Scientist: The site on this clostridial L7Ae family ribosomal protein is mostly helical, with lysines and arginines lying among hydrophobic side chains. How does a nanobody cover the greasy parts while accommodating all that charge?

The target sequence is MNEKILSFLGLARRAGRLSLGFDPAVDAMIHGRSRLLLLCNDLSERSRSKILKIVERTKTETISLNISMNEVGMAIGKTSGIISVDDEGFAKKLVMLCNDMTGGN

The starting nanobody is QVQLVESGGGSVQPGGSLRLSCVVSGYNITIDDAGWFRQVPGKGLEWVSGIDPEHGFTYYADSVKGRFTISQDNAKNTVYLQMNSLKPEDTAMYYCAAEAEDLITGRYHVYWGKGTQVTVSS

A model of the two together, with the target as the first chain:
């Protein structure tokens, strides 16, 4: 459920465990802090293509959300189409939440 | 309507132990995640630990890993933080936080307690 994912992202933001936007996420990925990359469903193709090149190089686990940038902005107080989760525990929880919604692809 | 009440704070010497409790009460809610944050006066809120009892996850800030243990007693709607090997740097106001689904509206909210003081000093 998108609301559960959004609420948990809010908690992760308050815990200081998110890097938001292209440049902070790339910094986290390159320096090994990133544990999970989340991409909003309305991220531009240009931005998506650029970040995925970094994902390929760093082998960062990545999930495409069925959640818009506006929904993220409402939940965490900053509109962003690219979210790096910089903590193993928060990342594992978010992966499970995303898998629960998709029926375990 | 939803209340989080912390207890178990106090003063101890370095190397000592404390156990914090957070009792969650309210109607028509389901607690999903719970956790602890702390704050030193004049500084920002620092995350300490979290628990997801449904999926069996516990997670900790690096500064407390190996020393603190979070747990939950579902029968009492209580979250615990066992704090061992306490250091002066652990001195802070400790806040319980819980993420809960309102069963009537289906919305998720984060609820906070009022805090309990932990002081570690010689």
């Amino acid at each position: 459920m998108n609301e559960k994912i959004l609420s948990f992202l809010g908690l992760a933001r308050r815990a200081g465990r998110l890097s938001l936007g292209f440049d902070p996420a790339v910094d986290a990925m390159i320096h090994g802090r990133s544990r999970l990359l989340l991409l909003c469903n309305d991220l531009s193709e240009r931005s998506r293509s650029k970040i995925l090149k970094i994902v390929e190089r760093t082998k960062t686990e990545t999930i495409s959300l069925n959640i818009s940038m506006n929904e993220v902005g409402m939940a965490i107080g900053k509109t962003s189409g690219i979210i790096s989760v910089d903590d193993e525990g928060f990342a594992k929880k978010l992966v499970m939440l995303c898998n629960d919604m998709t029926g375990g692809n | 309507q939803v209340q989080l009440v912390e207890s178990g704070g106090g003063s101890v010497q370095p190397g000592g132990s404390l156990r914090l409790s957070c009792v969650v009460s309210g109607y028509n809610i389901t607690i999903d995640d719970a956790g602890w944050f702390r704050q030193v006066p004049g500084k920002g809120l620092e995350w300490v630990s979290g628990i997801d009892p449904e999926h069996g996850f516990t997670y900790y800030a690096d500064s407390v890993k190996g020393r603190f243990t979070i747990s939950q007693d579902n029968a009492k709607n209580t979250v615990y933080l066992q704090m061992n090997s306490l250091k002066p740097e652990d001195t802070a106001m400790y806040y319980c936080a819980a993420e809960a689904e309102d069963l009537i509206t289906g919305r998720y909210h984060v609820y906070w307690g009022k805090g309990t003081q932990v002081t570690v000093s010689s």

Colleague: Every structure and binding outcome here is a model's prediction, not a measurement. Numbering runs sequentially along each chain, without an antibody scheme. At the start, the binder's CDR1 faces target K4, F8 and K93, while CDR2 lies along target G89 to M96. CDR3 reaches target E3, K4 and S7, and framework residues cover target R14, A15, R17 and F90.

Scientist: The first round is R107Y. The binder's R107, in CDR3, forms a salt bridge with target E3. Where does the variant land relative to the starting sequence?

Colleague: Below it in predicted binding, so R107 stays. The model cannot place the tyrosine reliably. Losing the positive partner for E3 is a plausible cost.

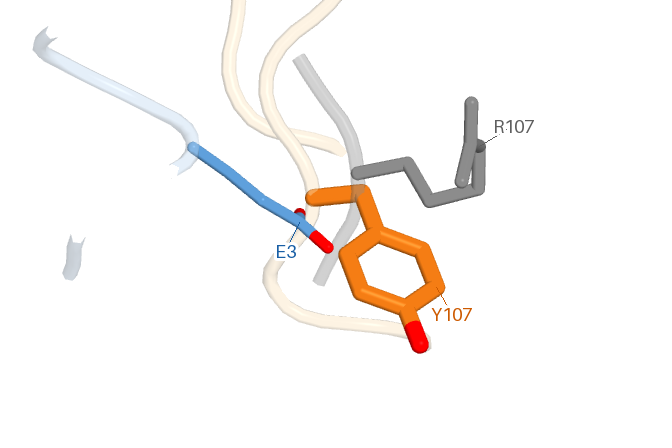
R107Y near target E3, with the old side chain in gray, the new one in orange and the target in blue. These views use one predicted model apiece and draw its polar contacts as dashes; the discussion ignores those that don't recur across predictions.

Scientist: In CDR1, the binder's D32 makes salt bridges with target K4 and K93. Following D32Q, how does binding compare?

Colleague: It is predicted to improve, and this becomes the parent sequence, the one further changes build on. Q32 only grazes those lysines, so the contacts don't explain the gain. Perhaps it helps to remove an acid from beside the binder's D33 and D52, which already pair with K93.

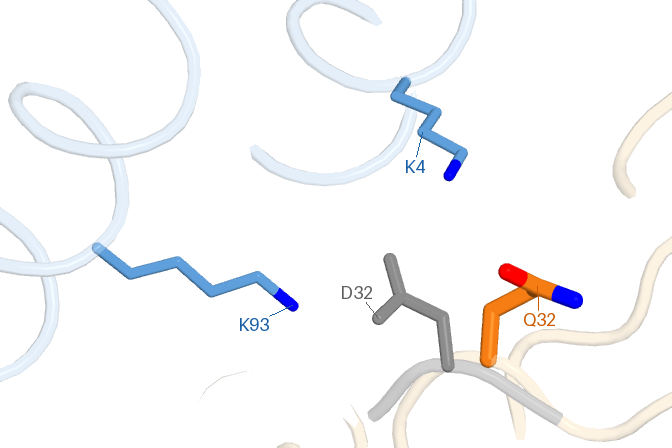
D32Q with target K4 and K93.

Scientist: The binder's V110, in CDR3, just brushes target L11 and R14. Is V110T predicted to bind more strongly?

Colleague: Yes, it appears to, and T110 is carried forward. Threonine adds a hydroxyl to a valine-like shape and hydrogen bonds to R14, which probably helps. The binder also gains backbone hydrogen bonds from Q32 to target K93 and from Y60 to target R17, plus a salt bridge from D62 to R17. Its F37, W47 and E99 lose some packing.

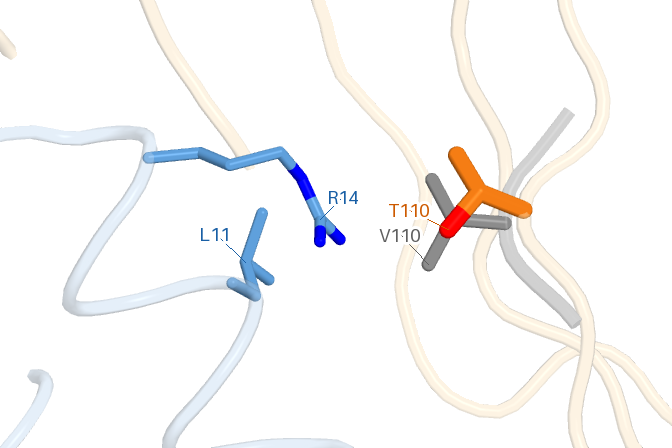
V110T with target L11 and R14.

Scientist: Now Q32D, with the binder's Q32 holding that backbone hydrogen bond to target K93. Is this a stronger binder than the parent sequence, or a weaker one?

Colleague: A weaker one in the model, so Q32 stays. D32 forms a salt bridge with K93 in place of the backbone bond. As in the earlier comparison, these surroundings seem to favor glutamine over another acid.

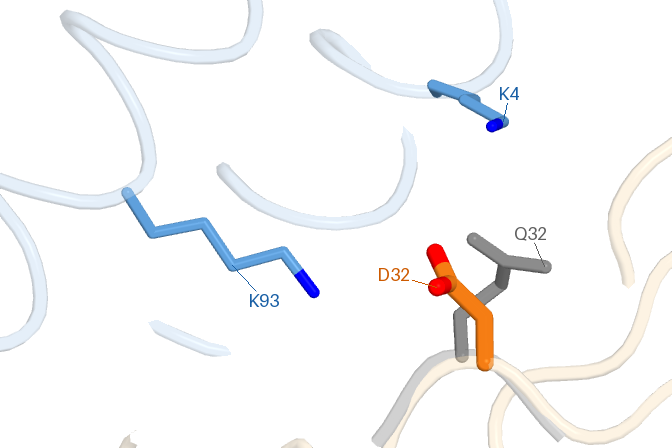
Q32D with target K4 and K93.

Scientist: The binder's H55, in CDR2, rests against target M96. Give me a call on H55Y: keep, cut, or indifferent?

Colleague: Cut; predicted binding worsens. Tyrosine keeps the M96 contact and adds a hydrogen bond to target D100, so the contacts offer no clear reason.

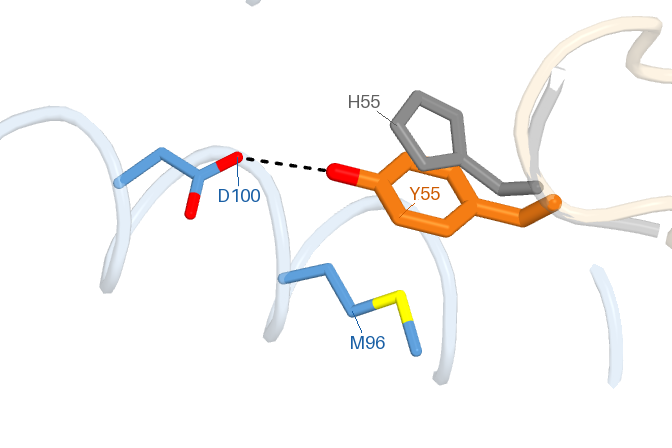
H55Y with target M96 and D100.

Scientist: The binder's D33, in CDR1, lies against target F8 and L11 and forms a salt bridge with K93. Where does D33N land relative to the parent sequence?

Colleague: Far below it in the prediction, so D33 stays. Asparagine keeps the packing but offers K93 only a hydrogen bond. The binder's Y59 also loses target F90, and its Y60 and D62 let go of target R17. With position 32 already neutral, this may leave too little negative charge facing K93.

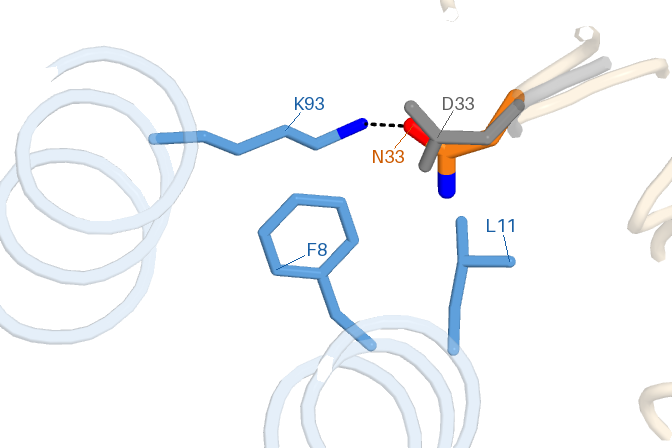
D33N with target F8, L11 and K93.

Scientist: In CDR2, the binder's Y59 packs against target F8, G89 and F90. How does binding compare after Y59D?

Colleague: It is predicted to be much worse, and Y59 stays. The aspartate has no dependable modelled position. A short, charged side chain is probably a poor substitute for a broad ring on this nonpolar patch.

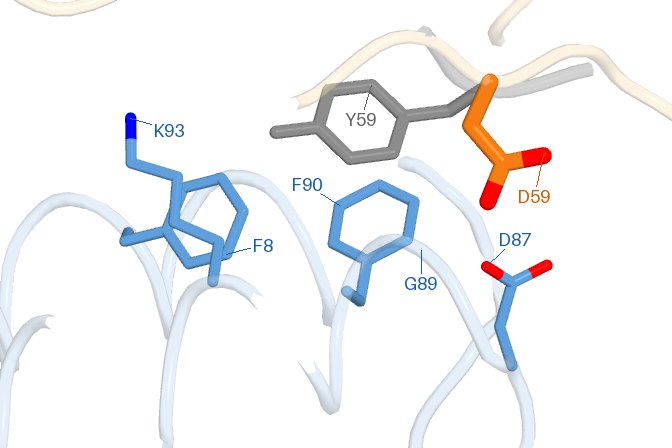
Y59D with target F8, D87, G89, F90 and K93.

Scientist: The binder's H109, in CDR3, has no lasting contact with the target. Is H109P predicted to bind more strongly?

Colleague: No, it appears to bind more weakly and is set aside. Proline makes no steady contact either. The binder's Y108 gains a backbone hydrogen bond to target S7, while its Q32 loses the one to target K93. Proline restricts the backbone, so the effect is presumably indirect.

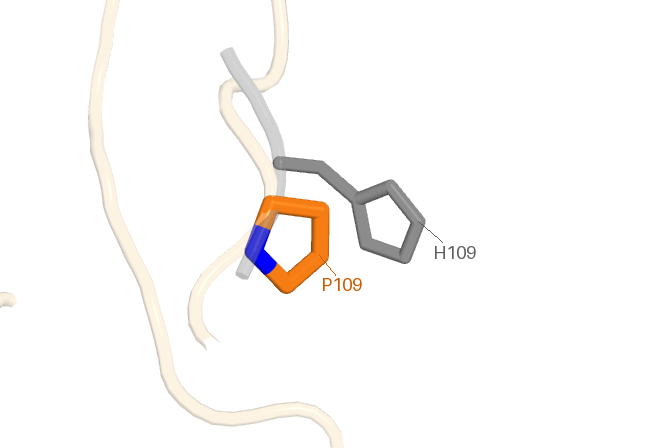
H109P, with no target residue close enough to draw.

Scientist: Take Q32S, replacing the binder glutamine whose backbone bonds to target K93. Stronger than the parent sequence, or weaker?

Colleague: Weaker, by the prediction, so Q32 remains. Serine hardly reaches K93, and the binder's Y60 and D62 lose their bonds to target R17. Being neutral is apparently not enough; glutamine's length may matter too.

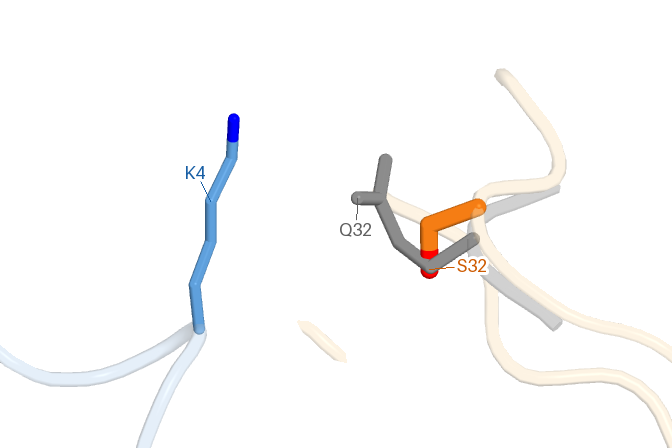
Q32S with target K4.

Scientist: This round combines Q32D/H55Y/E99V. The binder's Q32 has its backbone bond to target K93, and its H55 touches target M96. Its E99, in CDR3, hydrogen bonds to target S7, packs against L11 and pairs with R14. What's your call?

Colleague: Cut; modelled binding worsens. D32 lies against K4, Y55 touches K93 and M96 and bonds to target D100, and V99 packs against S7 and L11. The binder's E54 gains a salt bridge to target K4, but its Y60 and D62 lose R17. Q32D and H55Y were each unfavorable alone, so this says little about valine.

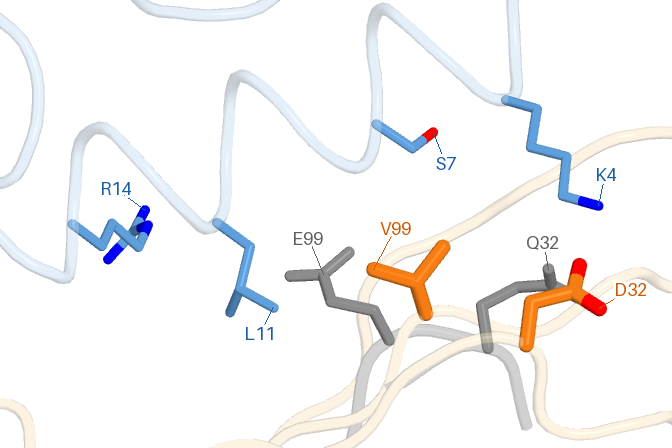
The E99V and Q32D changes with target K4, S7, L11 and R14.

Scientist: Next is Q32D/D33N/E99V. Again the binder's Q32 bonds to target K93 and its E99 meets S7, L11 and R14, while its D33 touches F8 and L11 and pairs with K93. Where does this land?

Colleague: Far above the parent sequence in predicted binding, and it takes over that role. D32 packs against K4, forms salt bridges with K4 and K93, and keeps the backbone bond to K93. N33 rests on F8, and V99 on S7 and L11. The binder's R107 and Y108 gain bonds to target E3, although Y60 and D62 lose R17.

Scientist: Yet Q32D and D33N were each predicted to hurt alone.

Colleague: Together they move the charge along the loop instead of adding or removing it. The loop may prefer a single acid here, and valine plausibly suits L11 better than glutamate does. E99V never appears alone, though, so the credit belongs to the combination.

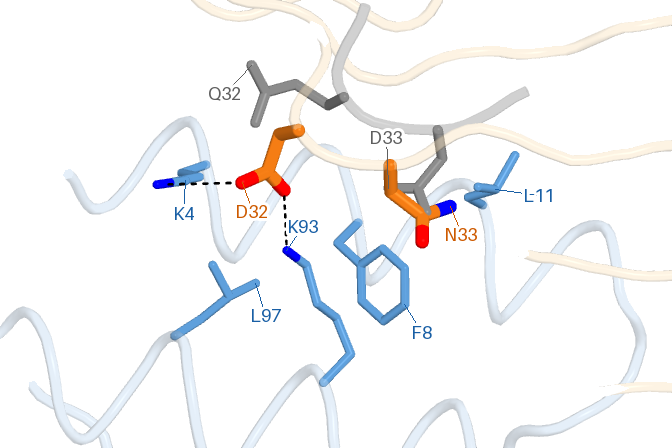
The Q32D and D33N changes with target K4, F8, L11, K93 and L97.

Scientist: In this parent sequence, the binder's H109 skims target S7. Following H109P, how does binding compare?

Colleague: It is predicted to be better, so P109 is carried forward. Proline still makes no steady contact, and the binder's Y108 again gains a backbone hydrogen bond to S7. This time position 32 keeps its backbone bond to target K93, which may explain why the same change fares differently.

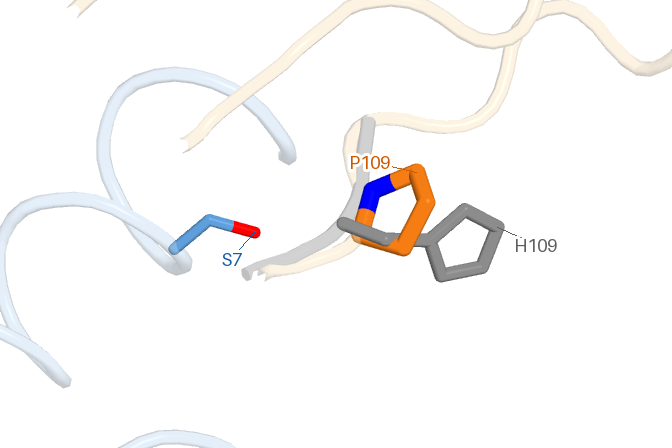
H109P with target S7.

Scientist: The binder's H55 still sits against target M96. Is H55Y predicted to strengthen binding in this setting?

Colleague: No, it appears to weaken it, so histidine stays. Tyrosine again touches M96 and hydrogen bonds to target D100. The cause remains unclear, but that extra bond is no guarantee of a gain.

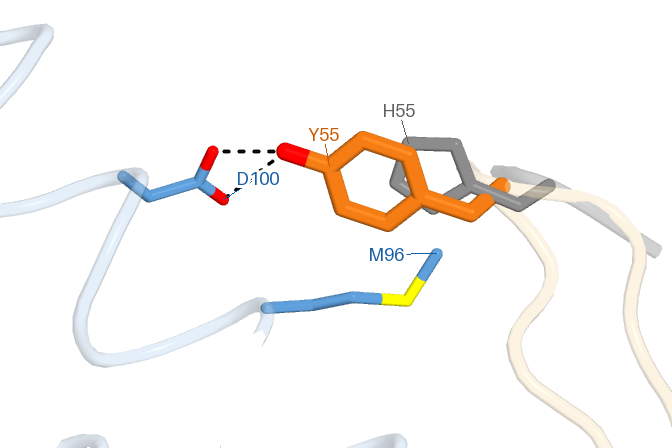
H55Y with target M96 and D100.

Scientist: The binder's own position 100 is a CDR3 alanine with no persistent target contact. Does A100V give a stronger binder or a weaker one?

Colleague: Neither; it is predicted to bind about equally, and A100 stays. Valine doesn't engage the target either, so its added bulk probably has little to act on.

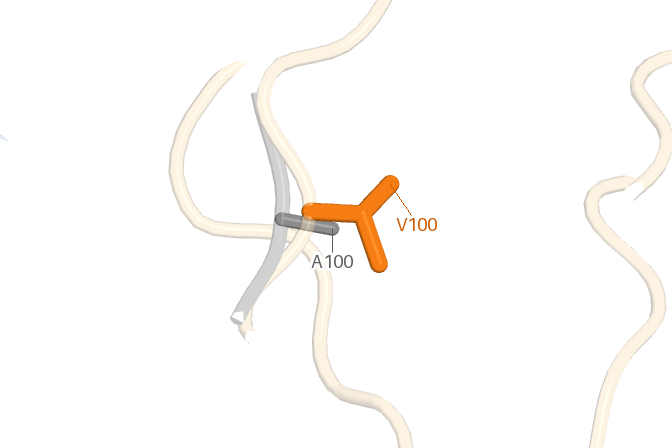
A100V, with no target residue near enough to draw.

Scientist: In CDR2, the binder's F57 lies against target K92 and K93. Keep, cut, or indifferent on F57Q?

Colleague: Cut; predicted binding falls sharply. Glutamine touches K92 and M96 but no longer K93, and the binder's Y59 loses target F90. Lysines have long hydrocarbon stems, which a flat ring likely covers better than a flexible amide does.

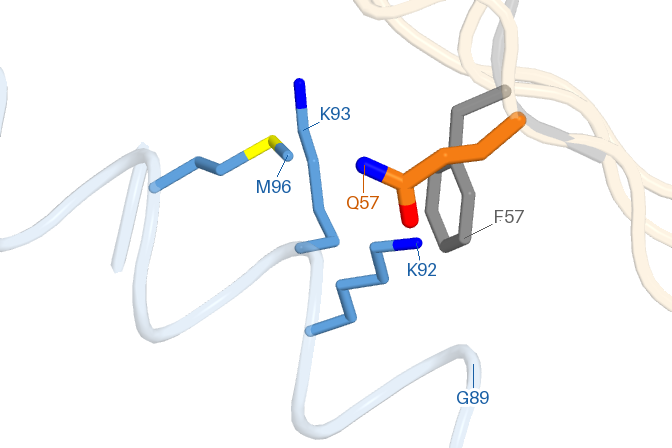
F57Q with target G89, K92, K93 and M96.

Scientist: Consider Y59R/A97Q/Y108W. The binder's Y59 covers target G89 and F90, and its A97, in CDR3, only grazes target L11. Its Y108 packs against target E3 and K4, with backbone hydrogen bonds to E3 and S7. Where does the variant land?

Colleague: Far below the parent sequence in the prediction, so none is kept. R59 touches F8, G89 and F90, Q97 packs against L11, and W108 retains its contacts except the backbone bond to E3. The binder's V99 loses S7 and L11, and its F57 loses K93. Arginine may be unwelcome on a nonpolar patch near lysines, or glutamine may crowd V99, but the blame cannot be separated.

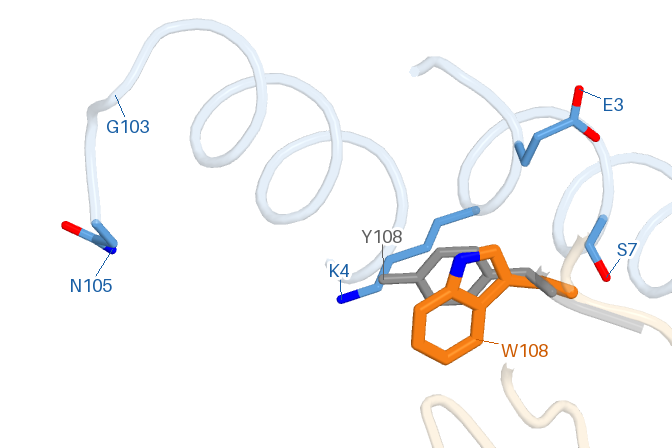
The Y108W change with target E3, K4, S7, G103 and N105.

Scientist: The binder's P53, in CDR2, makes no regular contact with the target. How does binding compare following P53A?

Colleague: It is predicted to be comparable, and P53 stays. Alanine makes no steady contact either, suggesting that the loop can manage without proline's rigidity.

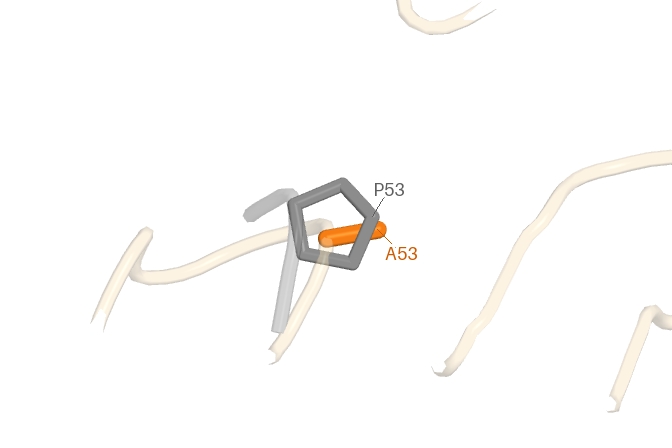
P53A, with no target residue within drawing range.

Scientist: Which design comes out best overall?

Colleague: The one carrying D33N/E99V/H109P/V110T, with position 32 back at aspartate. It is predicted to bind far better than the start, and the model is confident about its interface.

Its sequence is QVQLVESGGGSVQPGGSLRLSCVVSGYNITIDNAGWFRQVPGKGLEWVSGIDPEHGFTYYADSVKGRFTISQDNAKNTVYLQMNSLKPEDTAMYYCAAVAEDLITGRYPTYWGKGTQVTVSS

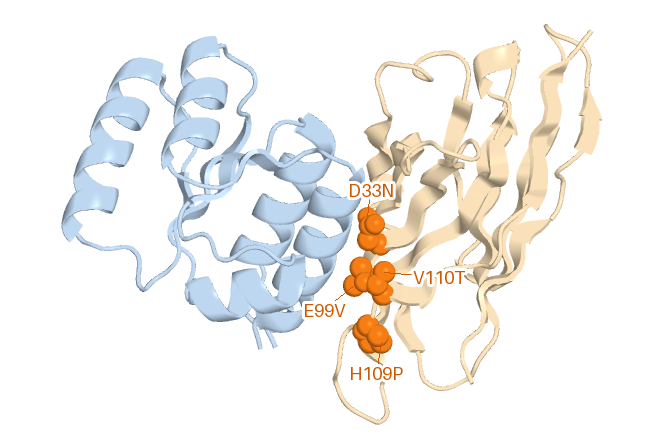
The whole final complex, with the target in pale blue, the binder in pale orange and side chains that differ from the start as orange spheres.

Scientist: So what does this target want from a binder?

Colleague: The predictions favor well-placed acids facing its lysines: binder D32 for target K4 and K93, and binder D52 for K93. Neutral N33 and nonpolar V99 accompany them as a set, covering target F8, S7 and L11. They favor aromatic rings at binder 57 and 59, over target K92, K93, G89 and F90, and histidine at 55 beside target M96.

In CDR3, they favor R107 opposite target E3, with Y108 along the same helix, P109 in this background, and T110, which ends up against target L11. The binder's framework F37, W47 and W112 cover target L11, R14, A15, R17 and F90, though no round tests them.

They argue against aspartate at both 32 and 33, N33 without its accompanying changes, tyrosine at 55 or 107, and trading the rings at 57 and 59 for polar or charged side chains. Above all, the predicted value of a change can depend on the rest of the binder, and an added salt bridge or hydrogen bond does not ensure a gain.